Q: What surface does this nanobody cover on its target, the RlpA-like protein double-psi beta-barrel domain-containing protein from Endocarpon pusillum?

A: It lies across beta strands and neighboring loops, beside a helix, on a patch that mixes charged, small polar and hydrophobic side chains. Every structure and binding outcome here is computed, not measured.

Q: The target sequence is: MKSTLIFSLVTLLSTTSLAQKFTGGRATFYSPSVGLGSCGETHADSDLVVAGPSSMMPGACGKTVMITNTGTGNGAGNTISAEVVDTCAGCGESDLDLSIGAFDQLTNGDLAAGVATIDSYGSINERISGSTVKS

The starting nanobody, our first parent sequence, is: DVQLQASGGGSVQAGGSLRLSCVASQNDIENFRLGWYRQVPGSQRERVALIFLDRTTYAGSVEGRFTISRDNAKNSIYLQMNNLKPEDSAVYYCRASFFDVYWGQGTQVTVSS

Predicted starting complex, target first:
Amino acid sequence: MKSTLIFSLVTLLSTTSLAQKFTGGRATFYSPSVGLGSCGETHADSDLVVAGPSSMMPGACGKTVMITNTGTGNGAGNTISAEVVDTCAGCGESDLDLSIGAFDQLTNGDLAAGVATIDSYGSINERISGSTVKS
Amino acid sequence: DVQLQASGGGSVQAGGSLRLSCVASQNDIENFRLGWYRQVPGSQRERVALIFLDRTTYAGSVEGRFTISRDNAKNSIYLQMNNLKPEDSAVYYCRASFFDVYWGQGTQVTVSS
């Protein structure tokens, strides 16, 4: 029942956007300060930003994604809010490449983990053929 | 759905100050990423300042001169621009973002030398 409400796509009540939940993904990290992101901006490593899968880009540029650490390691249960600013060509549909600062907050400073298991939520997977964007 | 109305632009001599305002319609903006962007003709729109919760960030070219702030009770964000330079001349846009991105109409800032 709760998952149905989460995934009911808010289509019954909203004409502005379609939000989706992705489960069981992987969070890795990168340094956004080393170059221009695909959304046309450079960000500091401490900014709460992510690179998203190619399938969601460029439509997700500037949008917020909520990310929950669902693993068993440091930071388990943490939720962060990040802005989508770049493309991660190696990411699967549920994966995100977090800025160093975002990964630090997600894992309580455990960068040595290298990867964390996540769920994420947001309007990050918009498709042309199935577009329901009403912003 | 959020509508944004930017104001406060104008003409000023170099070294002067201006304060931009942006009012959001109908929605609580507390949890949004709020920002100011600027654009000159022929260039891509540039992020100038961002505020999210208690965090602020600035483009290097304006750091120390510009200050973004917000008033959640008035659904408003502001950009205080001090020590203005001719290269700050642009159309300034406010932006609010959460699951969707919303843009205000631009307000022109012109800085004469």

Numbering runs sequentially along each chain, with no antibody scheme. What does the nanobody mutation S97T do?

A: Ser97, in CDR3, hydrogen-bonds to the backbone of the target's Gly62. The variant is predicted to bind more weakly, and it has no reliable placement on the target. Threonine keeps the hydroxyl, so its extra methyl group may crowd a close approach to the backbone.

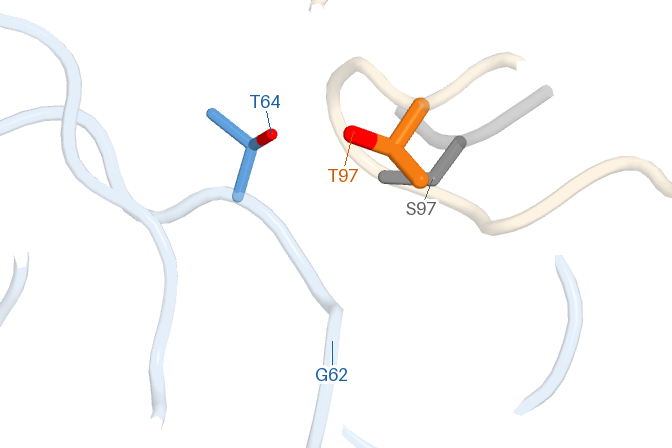
S97T is shown near the target's Gly62 and Thr64, with the old side chain gray, the new one orange and target residues blue. The close-ups each come from a single predicted structure, whose polar contacts are dashed; the text follows the consensus of the predictions, so the two can differ.

Q: And S97D, replacing the same serine?

A: That is computed to be unfavorable, with the binding mode left uncertain. Aspartate is larger and normally cannot donate a hydrogen bond as serine does. Its charge may also sit poorly near the target's Glu83.

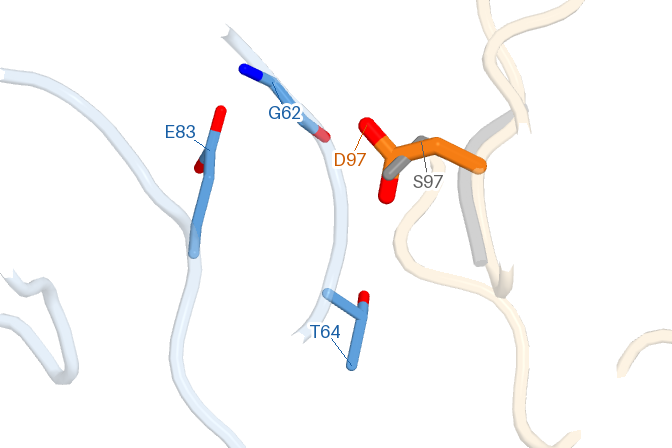
S97D is overlaid on the parent's pose, with the target's Gly62, Thr64 and Glu83.

Q: What about V101S, also in CDR3?

A: Val101 packs against the target's Gly62 and Lys63. With serine, the nanobody is predicted to bind more weakly and finds no convincing position. A small polar group probably cannot replace valine's nonpolar contact with glycine and the lysine's carbon chain.

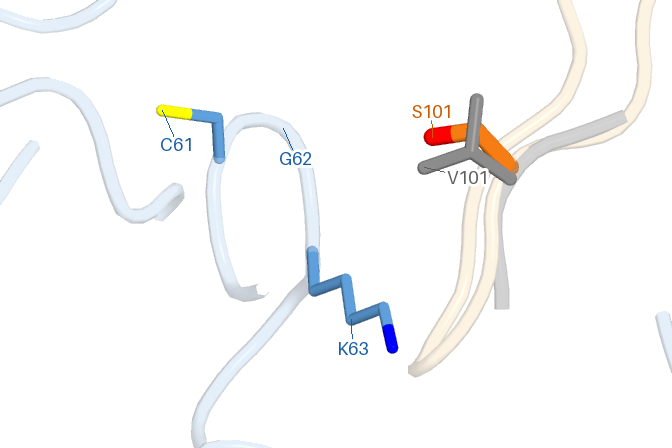
V101S is overlaid on the parent's pose, beside the target's Cys61, Gly62 and Lys63.

Q: How does R55F fare in CDR2?

A: Arg55 only brushes the target's Leu48 and Gln105. The mutation is computed to be unfavorable, and no dependable complex emerges. Such light contacts do not explain this, though the loss of a flexible, charged side chain may matter.

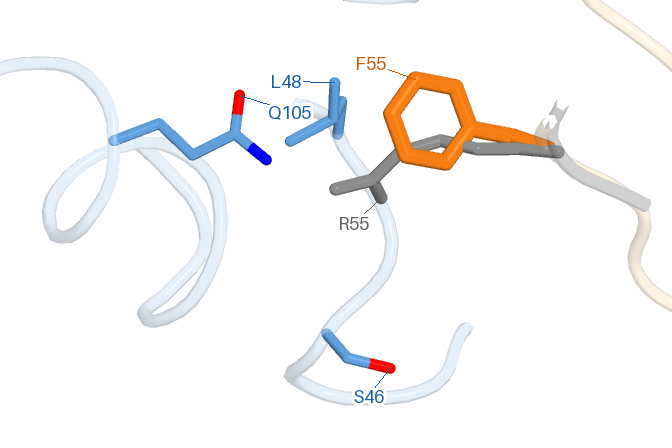
R55F is superimposed on the parent's pose, near the target's Ser46, Leu48 and Gln105.

Q: Suppose R33N, S97Y and F99H come together?

A: Arg33, in CDR1, hydrogen-bonds to the target's Thr64 and Ser81 and packs against Ala82 and Glu83. Ser97 bonds to the target's Gly62, and Phe99 rests on its Gly122. This variant is predicted to bind more weakly, in no well-defined orientation. Several contacts are disturbed at once, so no single mutation can be blamed.

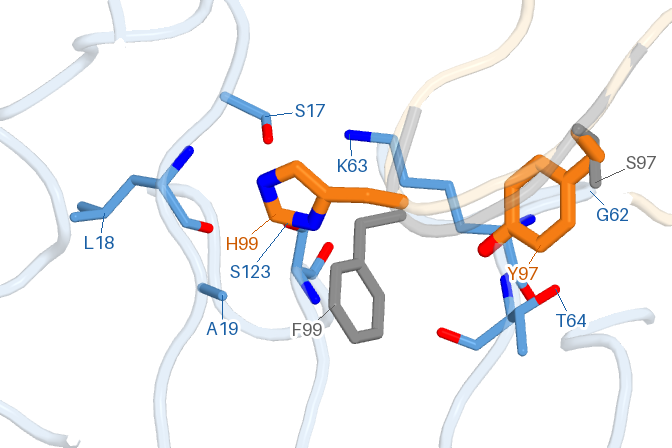
F99H and S97Y are overlaid on the parent's pose, among target residues including Gly62, Lys63, Thr64 and Ser123.

Q: What of L50H, T57H and S97Q as a set?

A: In CDR2, Leu50 grazes the target's Glu83 and Thr57 grazes its Asp47, while Ser97 holds the bond to Gly62. The set is computed to be unfavorable, and its placement is unresolved. Enlarging residue 97 could be enough, but the histidines' effects cannot be separated out.

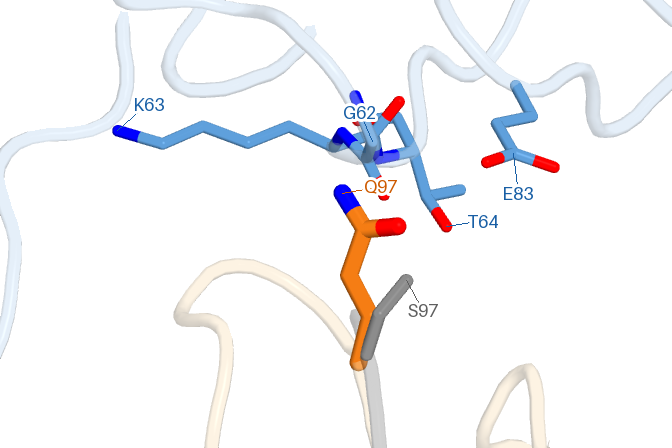
S97Q is superimposed on the parent's pose, with the target's Gly62, Lys63, Thr64 and Glu83.

Q: And S97D with F98K and F99W?

A: Alongside the contacts of Ser97 and Phe99, Phe98 packs on the target's Thr64 and shares a backbone-to-backbone hydrogen bond with it. The variant is predicted to bind more weakly, with no trustworthy arrangement of the chains. S97D is already unfavorable alone, so this shows only that the other two mutations do not rescue it.

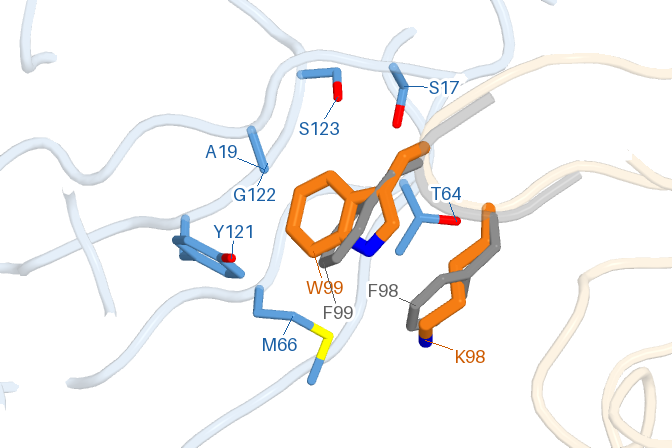
F99W and F98K are overlaid on the parent's pose, near target residues including Thr64, Met66, Tyr121 and Gly122.

Q: Does S97R change the picture?

A: It again removes the serine that bonds to the target's Gly62, and it is computed to be unfavorable. The model cannot place this variant with confidence. Since threonine, aspartate and arginine all fare worse here, size seems a likelier constraint than charge.

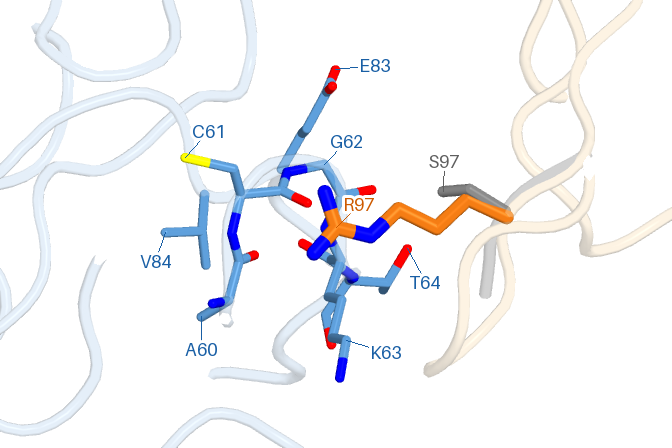
S97R is superimposed on the parent's pose, among target residues including Gly62, Lys63, Thr64 and Glu83.

Q: What happens with F52Q?

A: Phe52, in CDR2, lies against the target's Ser81. The glutamine variant is predicted to bind more weakly, and where it sits is unclear. A flexible amide may be a poor substitute for the ring's packing in this parent sequence.

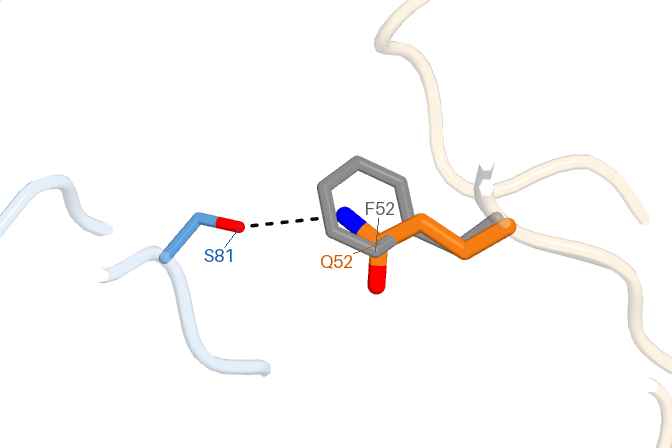
F52Q is shown beside the target's Ser81.

Q: And R33P?

A: Arg33 bonds to the target's Thr64 and Ser81 and leans on Ala82 and Glu83. Proline is computed to be unfavorable, yielding no credible docking. It cannot donate those hydrogen bonds, and its ring may also distort the nanobody's backbone.

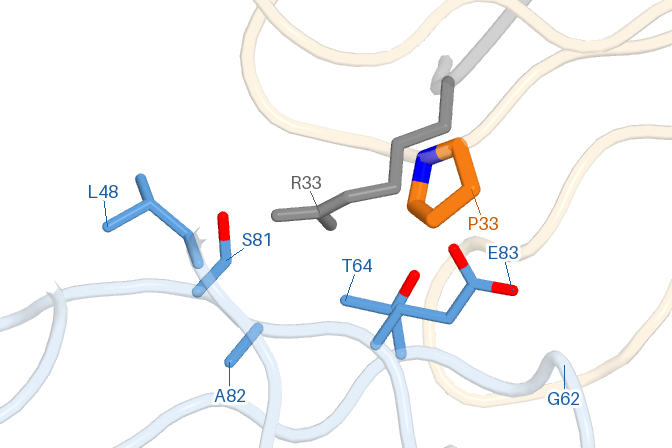
R33P is shown with target residues including Thr64, Ser81, Ala82 and Glu83.

Q: What does Y102H do at the end of CDR3?

A: Tyr102 has no consistent contact with the target. The variant is predicted to bind more weakly, without a settled binding mode. The interface contacts offer no explanation.

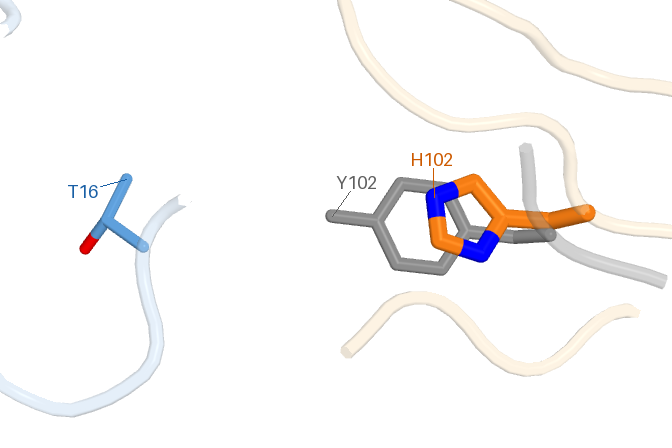
Y102H is shown near the target's Thr16.

Q: What about Y102I?

A: Replacing that same noncontacting tyrosine is again computed to be unfavorable, and the complex is poorly defined. With both a polar ring and a branched hydrocarbon faring worse, tyrosine may be supporting the shape of CDR3.

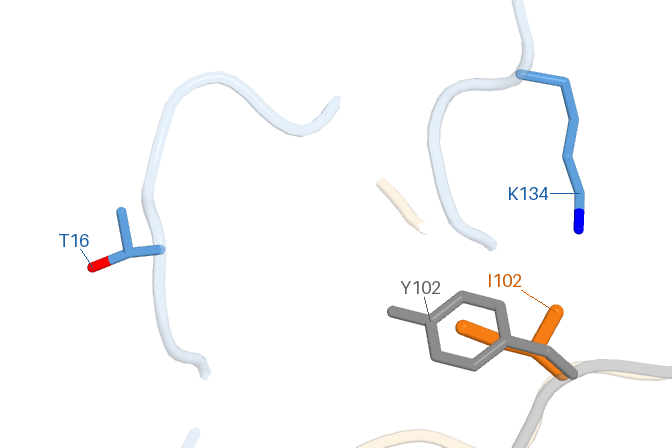
Y102I is shown with the target's Thr16 and Lys134.

Q: How about D100G?

A: Asp100, in CDR3, hydrogen-bonds to the target's Ser17. With glycine the nanobody is predicted to bind more weakly, and its position becomes uncertain. Losing the carboxylate removes that bond, and the added flexibility may loosen the loop.

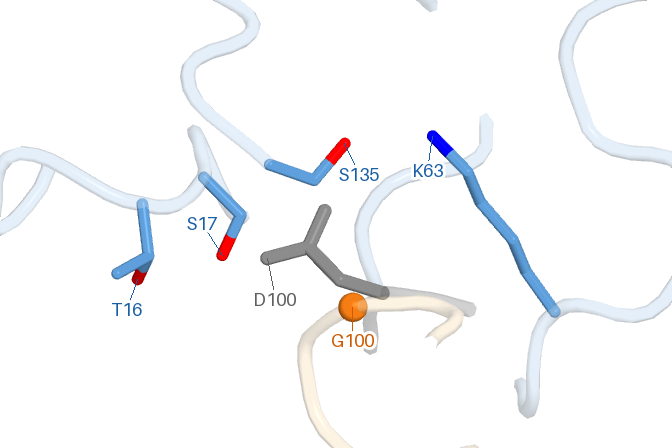
D100G is overlaid on the parent's pose, with the target's Thr16, Ser17, Lys63 and Ser135.

Q: What is the effect of R55W?

A: Here tryptophan replaces the arginine that skims the target's Leu48 and Gln105. It is computed to be unfavorable, with no firm placement. As with phenylalanine, a rigid aromatic group may suit this largely polar edge less well than arginine does.

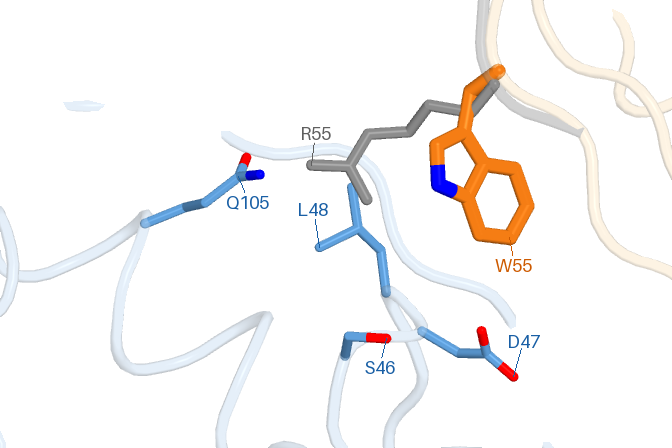
R55W is superimposed on the parent's pose, near the target's Ser46, Asp47, Leu48 and Gln105.

Q: What about combining R33H, F52S and L53K?

A: Arg33 engages the target's Thr64 and the stretch from Ser81 to Glu83, Phe52 rests on Ser81, and Leu53 has no lasting contact. This variant is predicted to bind more tightly and becomes the parent sequence.

The nanobody shifts on the target. His33 keeps hydrogen bonds to the side chain and backbone of Ser81 and packs against Leu48, Ser81, Ala82 and Glu83. Ser52 packs on the target's Leu48, which Lys53 just reaches. The nanobody's framework Arg47 gives up its salt bridge to Glu83 but gains hydrogen bonds to the target's His43 and the Thr42 backbone, while its Leu50 settles against the target's Asp47.

Shorter side chains at 33 and 52 may allow this new seating, which could be why Phe52 is dispensable here. None of the three mutations can be credited alone.

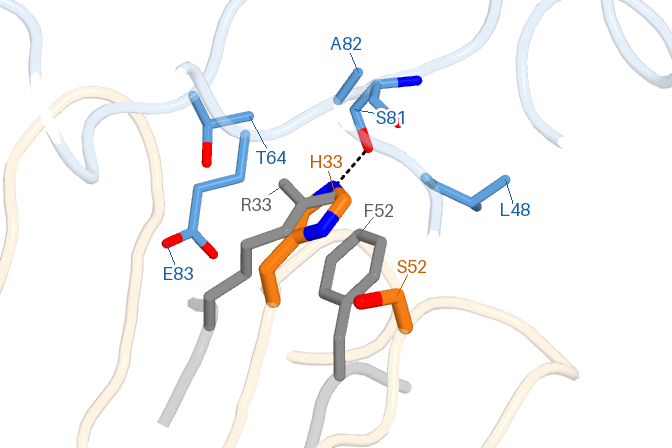
R33H and F52S are shown with the target's Leu48, Thr64, Ser81, Ala82 and Glu83.

Q: On that parent sequence, what does N31F do?

A: Asn31, in CDR1, makes only glancing contact with the target's Ser81. The mutation is computed to be favorable and is carried forward. Phe31 touches Ser81 just as lightly, and the nanobody's Arg95 loses a hydrogen bond to the target's Gly62 backbone, so the contacts do not account for the gain.

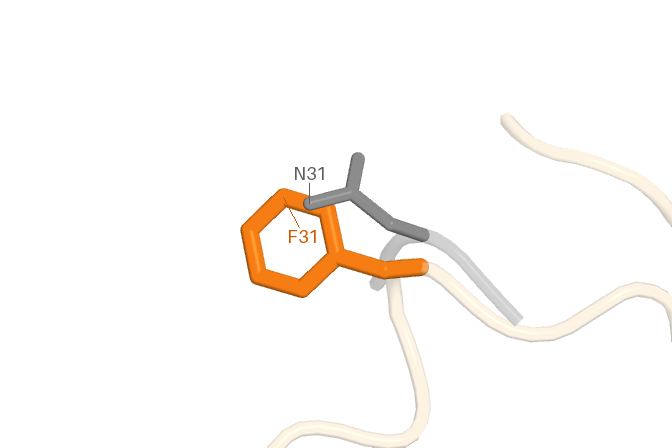
N31F is shown with no target residue close enough to be drawn.

Q: And T57S?

A: Thr57 now hydrogen-bonds to the target's Asp47 and packs against it. The serine variant is predicted to bind more tightly, and the mutation is kept. Ser57 retains the hydrogen bond without the packing. Elsewhere, the nanobody's Asp54 gains a bond to the target's Gln105, Arg95 recovers its bond to Gly62, and Val101 gains packing on Lys63. Dropping the methyl group may let CDR2 settle while preserving the useful hydroxyl.

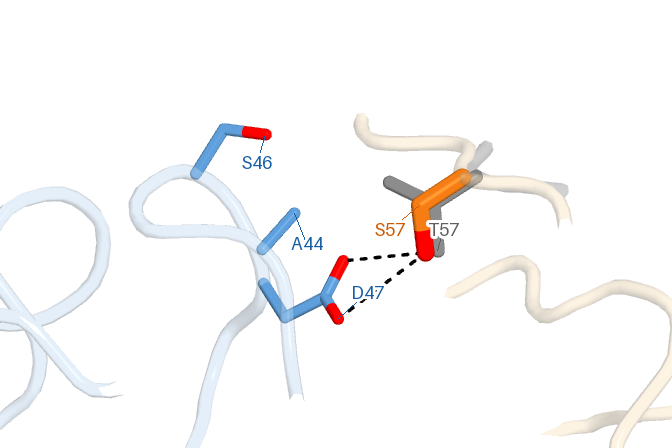
T57S is shown with the target's Ala44, Ser46 and Asp47.

Q: Which design is best overall?

A: The one carrying N31F, R33H, F52S, L53K and T57S. It is predicted to bind far more tightly than the starting nanobody, and its interface is modelled with confidence.

Its sequence is: DVQLQASGGGSVQAGGSLRLSCVASQNDIEFFHLGWYRQVPGSQRERVALISKDRTSYAGSVEGRFTISRDNAKNSIYLQMNNLKPEDSAVYYCRASFFDVYWGQGTQVTVSS

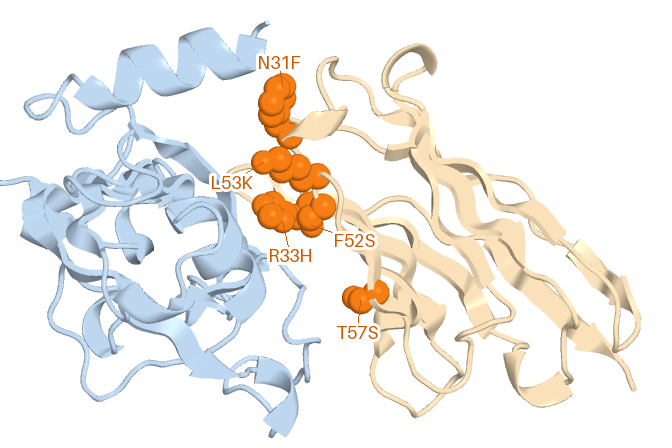
The whole final complex is shown with the target pale blue, the nanobody pale orange and side chains that differ from the start as orange spheres.

Q: So what does this target want from a binder?

A: Along the target's strand from Gly62 to Thr64, the predictions favor a close-fitting CDR3. Ser97 supplies a small hydroxyl for bonds to Gly62 and Thr64, and Val101 adds nonpolar packing. Phe99 pairs its backbone with Thr64 and packs on the target's Met66, Tyr121 and Gly122. Asp100 forms a salt bridge with the target's Lys63. Nearby, His33 offers a compact ring that both packs on and bonds to the target's Ser81.

The target's acidic residues are met by arginines, with the nanobody's Arg47 at Glu41, Arg55 at Asp104 and Arg95 at Glu83. Hydroxyls help cover them too, with Tyr37 bonding to the target's Glu41 and Ser57 to its Asp47. In CDR2, the favored design sets a small Ser52 against the target's Leu48 and has polar Lys53 and Asp54 bonding to its Gln105.

The predictions argue against anything larger than serine at nanobody position 97, aromatics at 55, proline at 33, glutamine alone at 52, glycine at 100 and serine at 101. They also favor keeping Tyr102 and adopting Phe31, although direct contacts explain neither preference.